# Refining a minibinder against a PIN family toxin

The target is the PIN family toxin component of a toxin-antitoxin system from Comamonadaceae, or possibly one domain of it.

Target sequence: MRCAIDSNLLISSTFKLHSPPALVVAAWRMRRIDWVSCSDQIDEVSMALLRPKVLARSVGGAPLARQLLQEMQRDCRIHTLTRPLPAICRDPRDDFLFALYDQGHTDWIISGDNDVLALKSNYPILTARELIDRL

Starting binder sequence: QIDERERERMESVKTFMEEILEEKARKKGALSAREVEEAKRIIEEIVERGDRDALFRFLLKIAMQ

In silico complex, binder last:
């Protein structure tokens, strides 16, 4: 399963051990899913995971956040997206999720964001829990 | 043998699973100390043989109970 994964879901995976976001990262680590990304997302998540506010909430602190970043940079399928991106989301920072799908790089979009979930009728969108239930 | 990156990923998931088991052991009626010890032994065996699919299936069993 090739998945585009919401940046906030990846950040949230560091906050609580027993959570659907944490299980999605474990699924990726065990190669049950392929995380498909782009340069802009990698940059965004890399900066966000190391923010002091995020690290303070992180169960494993800076060492585990840095380990996740190293894995992301080495193991994600990173694509260069054809521009301009579609203006689909209320938050344009989420448009890359749909561009990855529209350009044929993913099978699913994984997000818990209500603005993304509102588009389930038009796109194959799953929550973290719904993805885990299908594995 | 599994490579260094694969070992690192499996060890991260093993640590994650052990933390879930310890959390469940602290909650009344969830897991006995014997059940936690047996689960940790099974996890170690799976990681030793490098079986990603077995590790993930066992993770789901632990996390979804």

All effects on binding described here come from a model that predicts structures, and none has been measured in a laboratory.

## E8R/L59F

The first candidate makes the replacements E8R/L59F, in the binder's first and third helices, and comes out far behind the starting design in the prediction. Originally, binder E8 only grazes target Q67, while binder L59 rests against target L23. The altered binder cannot be placed reliably on the target. Phenylalanine may be too bulky for the space that leucine fills, but no new contacts are available to check this. The starting sequence remains the working design.

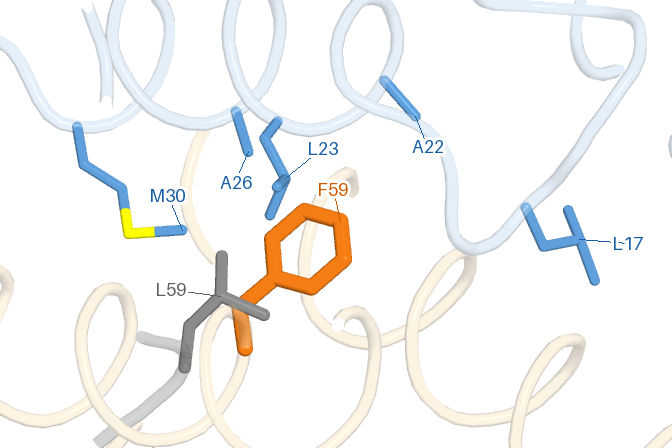
Binder replacement L59F near target L23, A26 and M30, with the old side chain gray, the new one orange and target residues blue. Each close-up shows one of several predicted models, with close polar atoms joined by dashes; the discussion ignores those that don't recur across predictions.

## R52W/A63L

R52W/A63L, both in the third helix, is predicted to be harmful. Binder W52 keeps the packing against target M30 and R31 while removing a positive charge from beside R31, and binder L63 reaches target H18 as well as L23. Although contacts also form elsewhere, binder M10, S12 and V13 lose their packing on target M30, R29 and A26, respectively. The bulkier pair may therefore unsettle the first helix.

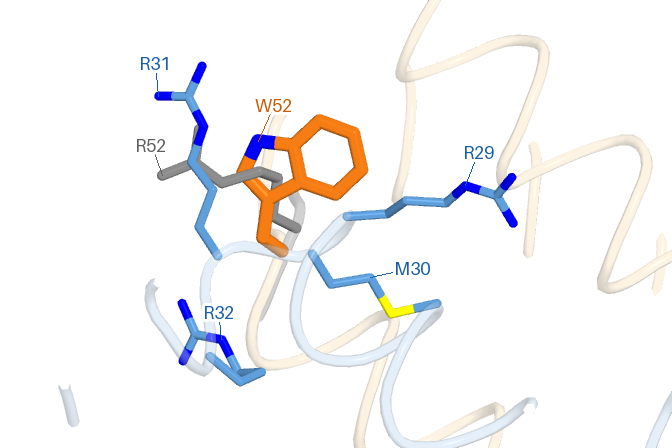
Binder replacement R52W beside target R29, M30, R31 and R32.

## S12Y/E19Y

In the first helix, S12Y/E19Y is predicted to be harmless but brings no gain. Binder Y12 lies against target Q67 and E71, giving up serine's hydrogen bond to Q67 and its packing on R29. Binder Y19 meets target L17 as the glutamate does, and binder V13 loses target A26. Gains and losses plausibly cancel, and the working design is unchanged.

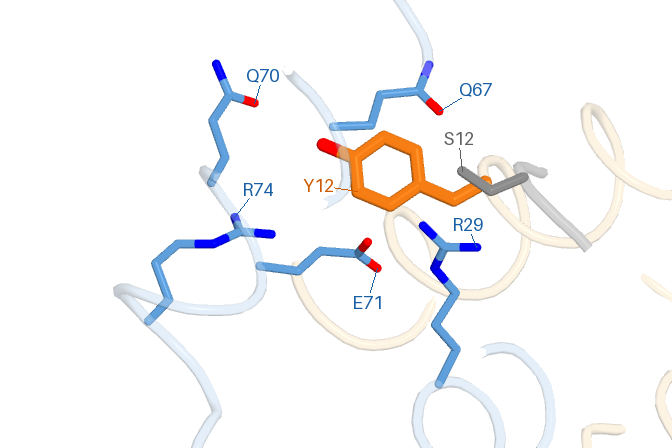
Binder replacement S12Y among target R29, Q67, E71 and R74.

## E8T/R9Y

The candidate carrying E8T/R9Y comes out about level in the prediction. Binder T8 makes no lasting contact. Its neighbor Y9 keeps the packing on target R29, adds E71 and D75, and exchanges a salt bridge to D75 for a hydrogen bond. Binder R5 now pairs with target D75, which may compensate. Neither replacement is kept.

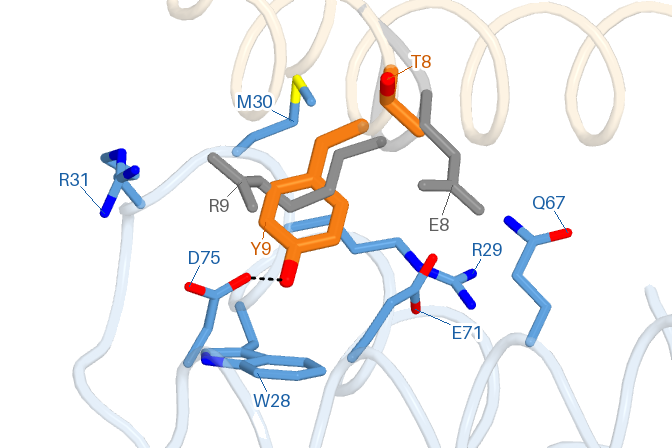
Binder replacements E8T/R9Y with target R29, R31, E71 and D75.

## E8T/D53T

E8T/D53T is predicted to be harmless, with no advantage that would carry it forward. Binder T8 again finds no steady partner. In the third helix, the salt bridge from binder D53 to target R32 becomes a hydrogen bond from threonine, suggesting that a neutral polar group can serve here.

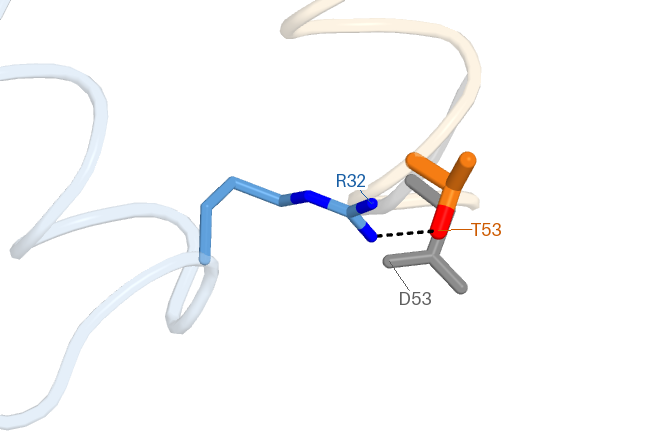
Binder replacement D53T next to target R32.

## S12G/E23D

With S12G/E23D in the first helix, the candidate falls behind in the prediction. Binder G12 loses serine's hydrogen bond to target Q67 and its packing on R29. Binder D23 and K24 pick up target L17 and H18, respectively, while binder V13 loses target A26. Glycine removes a side chain and tends to destabilize helices, so it is a plausible cause, though its effect is not isolated.

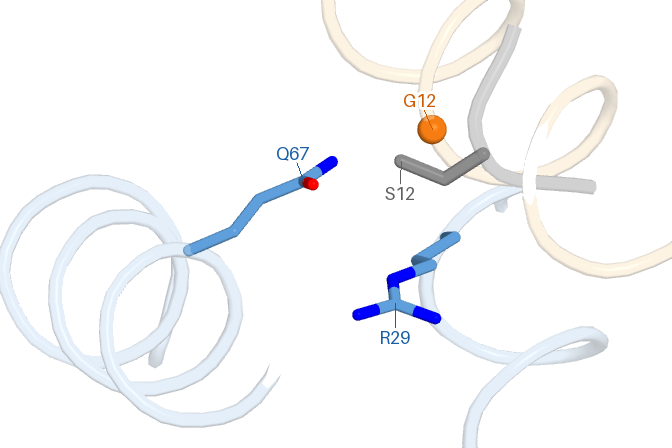
Binder replacement S12G near target R29 and Q67.

## F16R/R52K/D53Y

The combination F16R/R52K/D53Y is predicted to be harmful. Binder F16, in the first helix, covers target L17, A22, L23 and A26, whereas arginine retains only L17. Binder K52 keeps target M30 but loses R31, and binder Y53 packs against target R32 in place of a salt bridge. A charge probably suits the nonpolar patch around target L17 poorly, although any of the replacements could contribute.

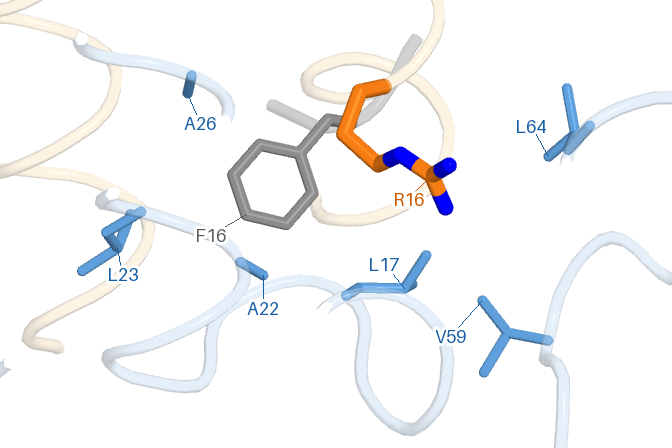
Binder replacement F16R with target L17, A22, L23 and A26.

## L59F/A63R

L59F/A63R comes out far behind in the prediction. In the working design, both third-helix residues contact target L23, but the candidate has no dependable modelled arrangement. Both candidates containing L59F share this fate, which casts suspicion on phenylalanine, yet each also introduces an arginine.

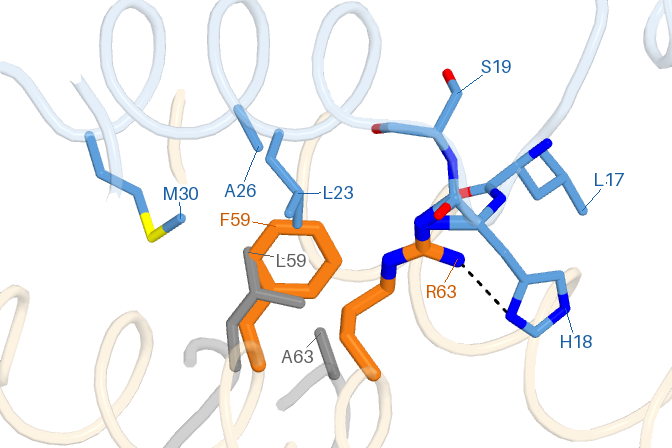
Binder replacements L59F/A63R near target L17, H18 and L23.

## R52A/F56L

The third-helix pair R52A/F56L is predicted to be harmful. Binder F56 ordinarily spans target A27, M30, R32 and L135, and binder R52 lies along target M30 and R31. Shrinking both may leave too little packing around target M30, but the new complex is too uncertain to show this.

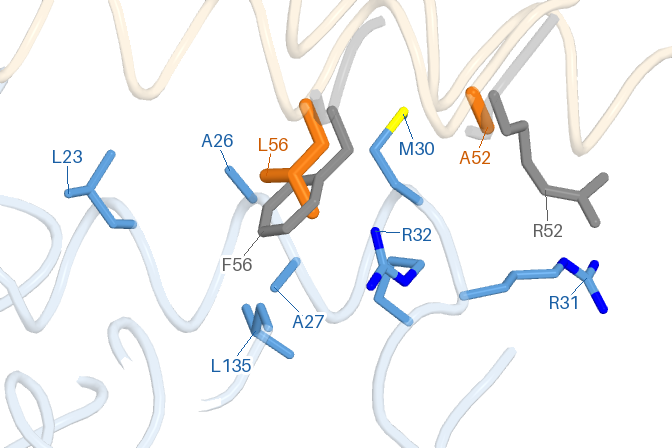
Binder replacements R52A/F56L with target A27, M30, R31, R32 and L135.

## E8S/E19I/R52L

E8S/E19I/R52L comes out ahead in the prediction and becomes the working design. Binder L52 preserves the packing on target M30 and R31 without putting a positive charge beside R31. Binder I19 offers target L17 a nonpolar partner, and binder S8 just brushes target R74. Elsewhere, binder S12 gains a hydrogen bond to target E71 and binder A63 reaches target H18, while binder F16 loses target A26. Less repulsion and better matched packing are reasonable explanations, but the credit belongs to the set.

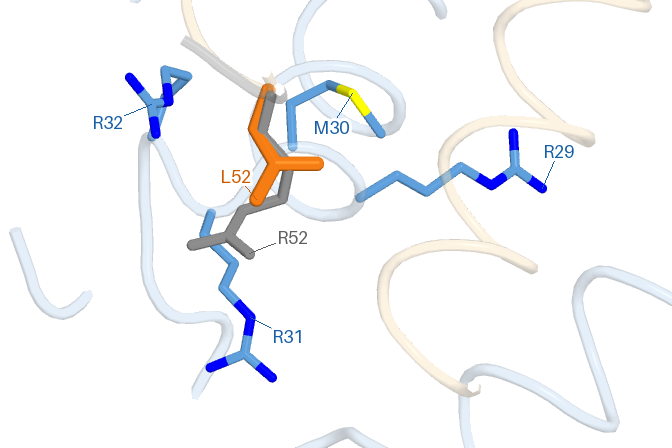
Binder replacement R52L beside target M30, R31 and R32.

## E6D/R9G

Early in the first helix, E6D/R9G is predicted to be helpful, and both replacements are kept. Binder D6 maintains the salt bridge to target R31. Removing binder R9 sacrifices a salt bridge to target D75 and a hydrogen bond to the backbone of target R29, but also takes another positive charge away from R31. Binder D3 now pairs with target R31, and binder R5 hydrogen-bonds to the backbone of target W28 and R29. Glycine may make room for this rearrangement, offsetting its usual cost in a helix.

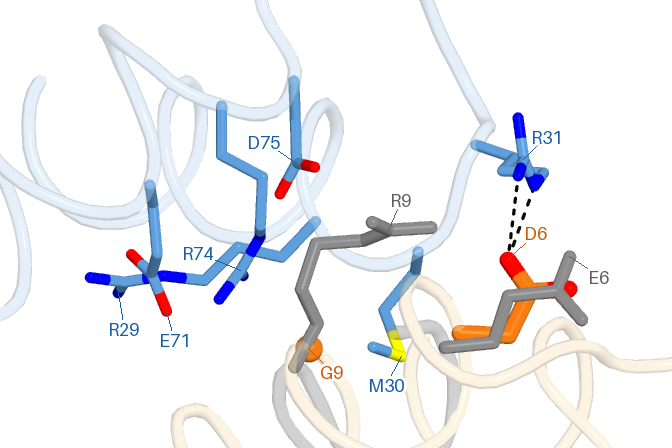
Binder replacements E6D/R9G with target R29, M30, R31 and D75.

## I20M/L52E/A63V

The prediction puts I20M/L52E/A63V far behind the new working design. Binder M20 retains target L17 and H18, and binder V63 sits more firmly against target H18 and L23. Binder E52 gains a salt bridge to target R32 but abandons M30 and R31, while binder R5 trades its backbone hydrogen bonds for a salt bridge to target D75. The new charge pairs apparently cannot make up for these losses.

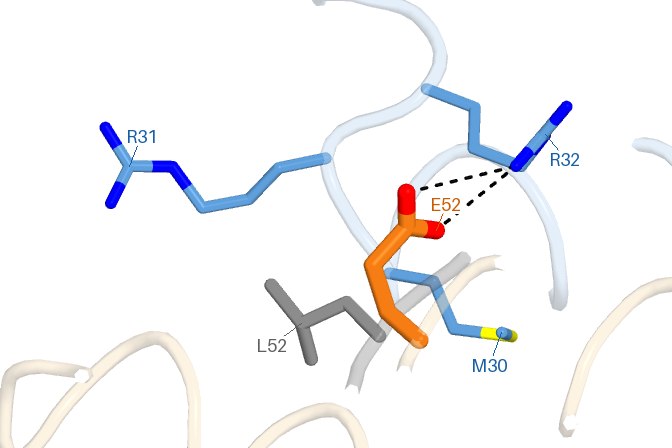
Binder replacement L52E near target M30, R31 and R32.

## S12R/L52H/R57N

S12R/L52H/R57N is predicted to be very harmful. Binder R12 still reaches target Q67 and E71 but lacks serine's hydrogen bonds to them. In the third helix, binder H52 loses target R31, and binder N57 gives up a hydrogen bond to the backbone of target L135. Binder R5 also loses contacts with target R29 and R31, so the damage may have several sources.

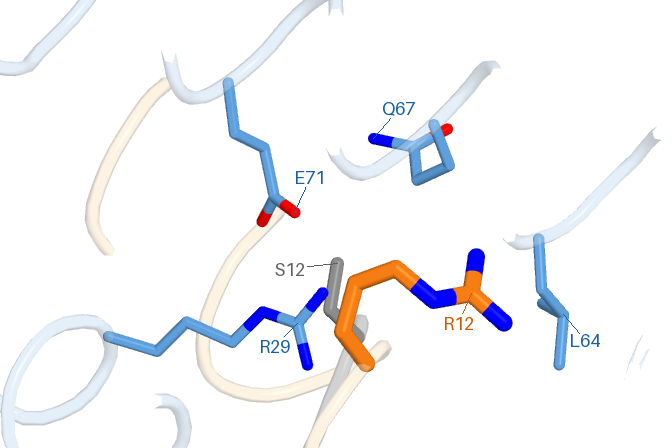
Binder replacement S12R among target R29, L64, Q67 and E71.

## S8A/A33R/F56Y

Spread across three helices, S8A/A33R/F56Y comes out behind in the prediction. Binder A8 lacks the hydroxyl with which S8 hydrogen-bonds to target R74 in the current working design. Binder Y56 keeps most of phenylalanine's contacts but loses target L135, perhaps because its hydroxyl fits poorly there. Binder position 33, in the second helix, has no steady target contact before or after.

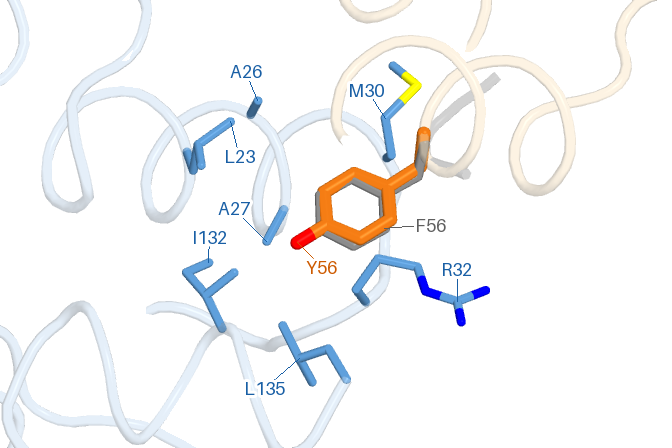
Binder replacement F56Y with target A26, A27, M30, R32 and L135.

## M10L/F16I

The first-helix pair M10L/F16I is predicted to be helpful and joins the working design. Binder L10 meets target M30 just as methionine does. Binder I16 keeps target L17 but loses A22, and binder A63 gains packing on target L23. The new nonpolar side chains may let the helices settle better, although the contacts do not clearly explain the gain.

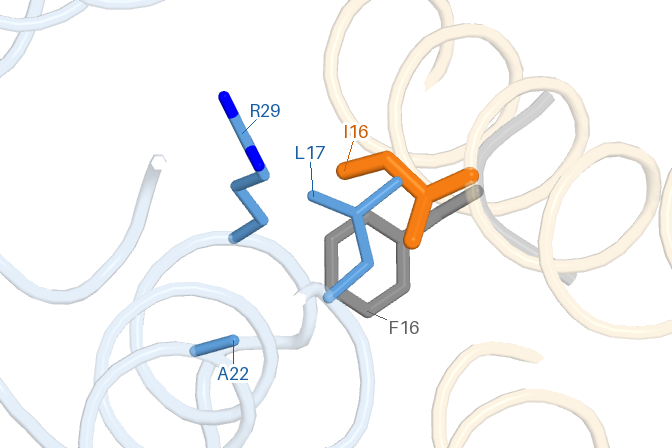
Binder replacement F16I near target L17, A22 and R29.

## L52Y/F58H

L52Y/F58H, in the third helix, comes out far behind in the prediction. Local contacts say little: binder Y52 still lies against target M30 and R31, and binder position 58 has no steady target partner in either form. However, binder D3 loses its salt bridge to target R31, and binder R5 its hydrogen bonds to the target backbone. Tyrosine might crowd that network, or histidine might disturb the binder's own fold.

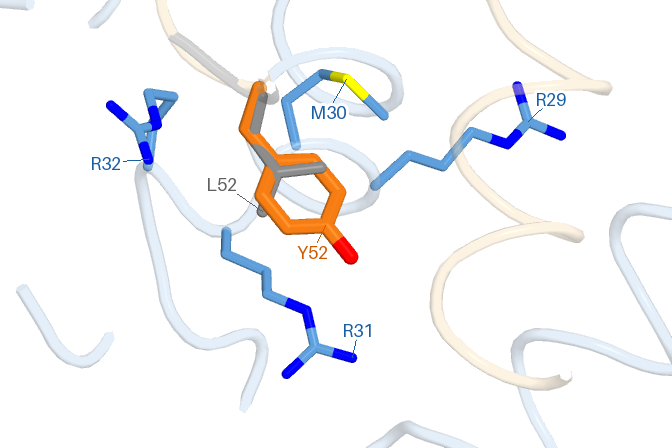
Binder replacement L52Y beside target R29, M30, R31 and R32.

## L52I/L60N

L52I/L60N is predicted to be strongly harmful. In the working design's third helix, L52 contacts target M30 and R31, and L60 contacts target L23. The candidate yields no trustworthy placement. Asparagine may be too polar for its site, and isoleucine's different branching may also matter, but the effects cannot be separated.

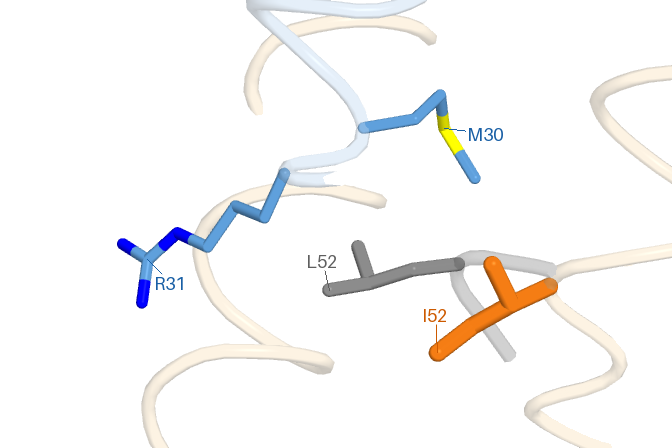
Binder replacement L52I next to target M30 and R31.

## E6D/E8S/R9G/M10L/F16I/E19I/R52L together

The best design combines E8S/E19I/R52L, E6D/R9G and M10L/F16I. It comes out far ahead of the start in the prediction, and its interface is modelled with confidence.

Final binder sequence: QIDERDRSGLESVKTIMEIILEEKARKKGALSAREVEEAKRIIEEIVERGDLDALFRFLLKIAMQ

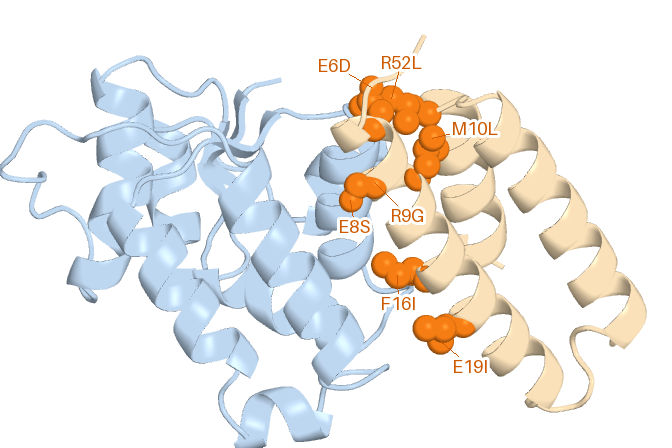
The whole final complex, with the target pale blue, the binder pale orange and side chains that differ from the start as orange spheres.

## What this target wants from a binder

The predictions favor nonpolar packing around target M30, supplied by binder L10, V13, L52, L55 and F56. This surface continues with binder I16, I19 and I20 against target L17, and binder L59, L60 and A63 against target L23. Aliphatic side chains serve at most of these positions, with phenylalanine preferred at 56. Leucine is the favored choice at binder position 52, where candidates with aromatic, charged or even isoleucine replacements fall behind.

Around target R31 and R32, the predictions favor acidic partners at binder positions 3, 6 and 53, though threonine appears tolerated at 53. They also favor designs without the arginines at binder positions 9 and 52. Binder R5 and R57 remain despite nearby like charges, and both hydrogen-bond to the target backbone. Small serines at binder positions 8 and 12 supply hydrogen bonds to target R74, Q67 and E71.

Changes to avoid include charged or polar groups at binder positions 16 and 60, extra bulk at 59 and 63, glycine or arginine at 12, and new salt bridges gained at the expense of packing on target M30. Because every candidate combines replacements, these preferences for individual positions remain inferences from the predictions.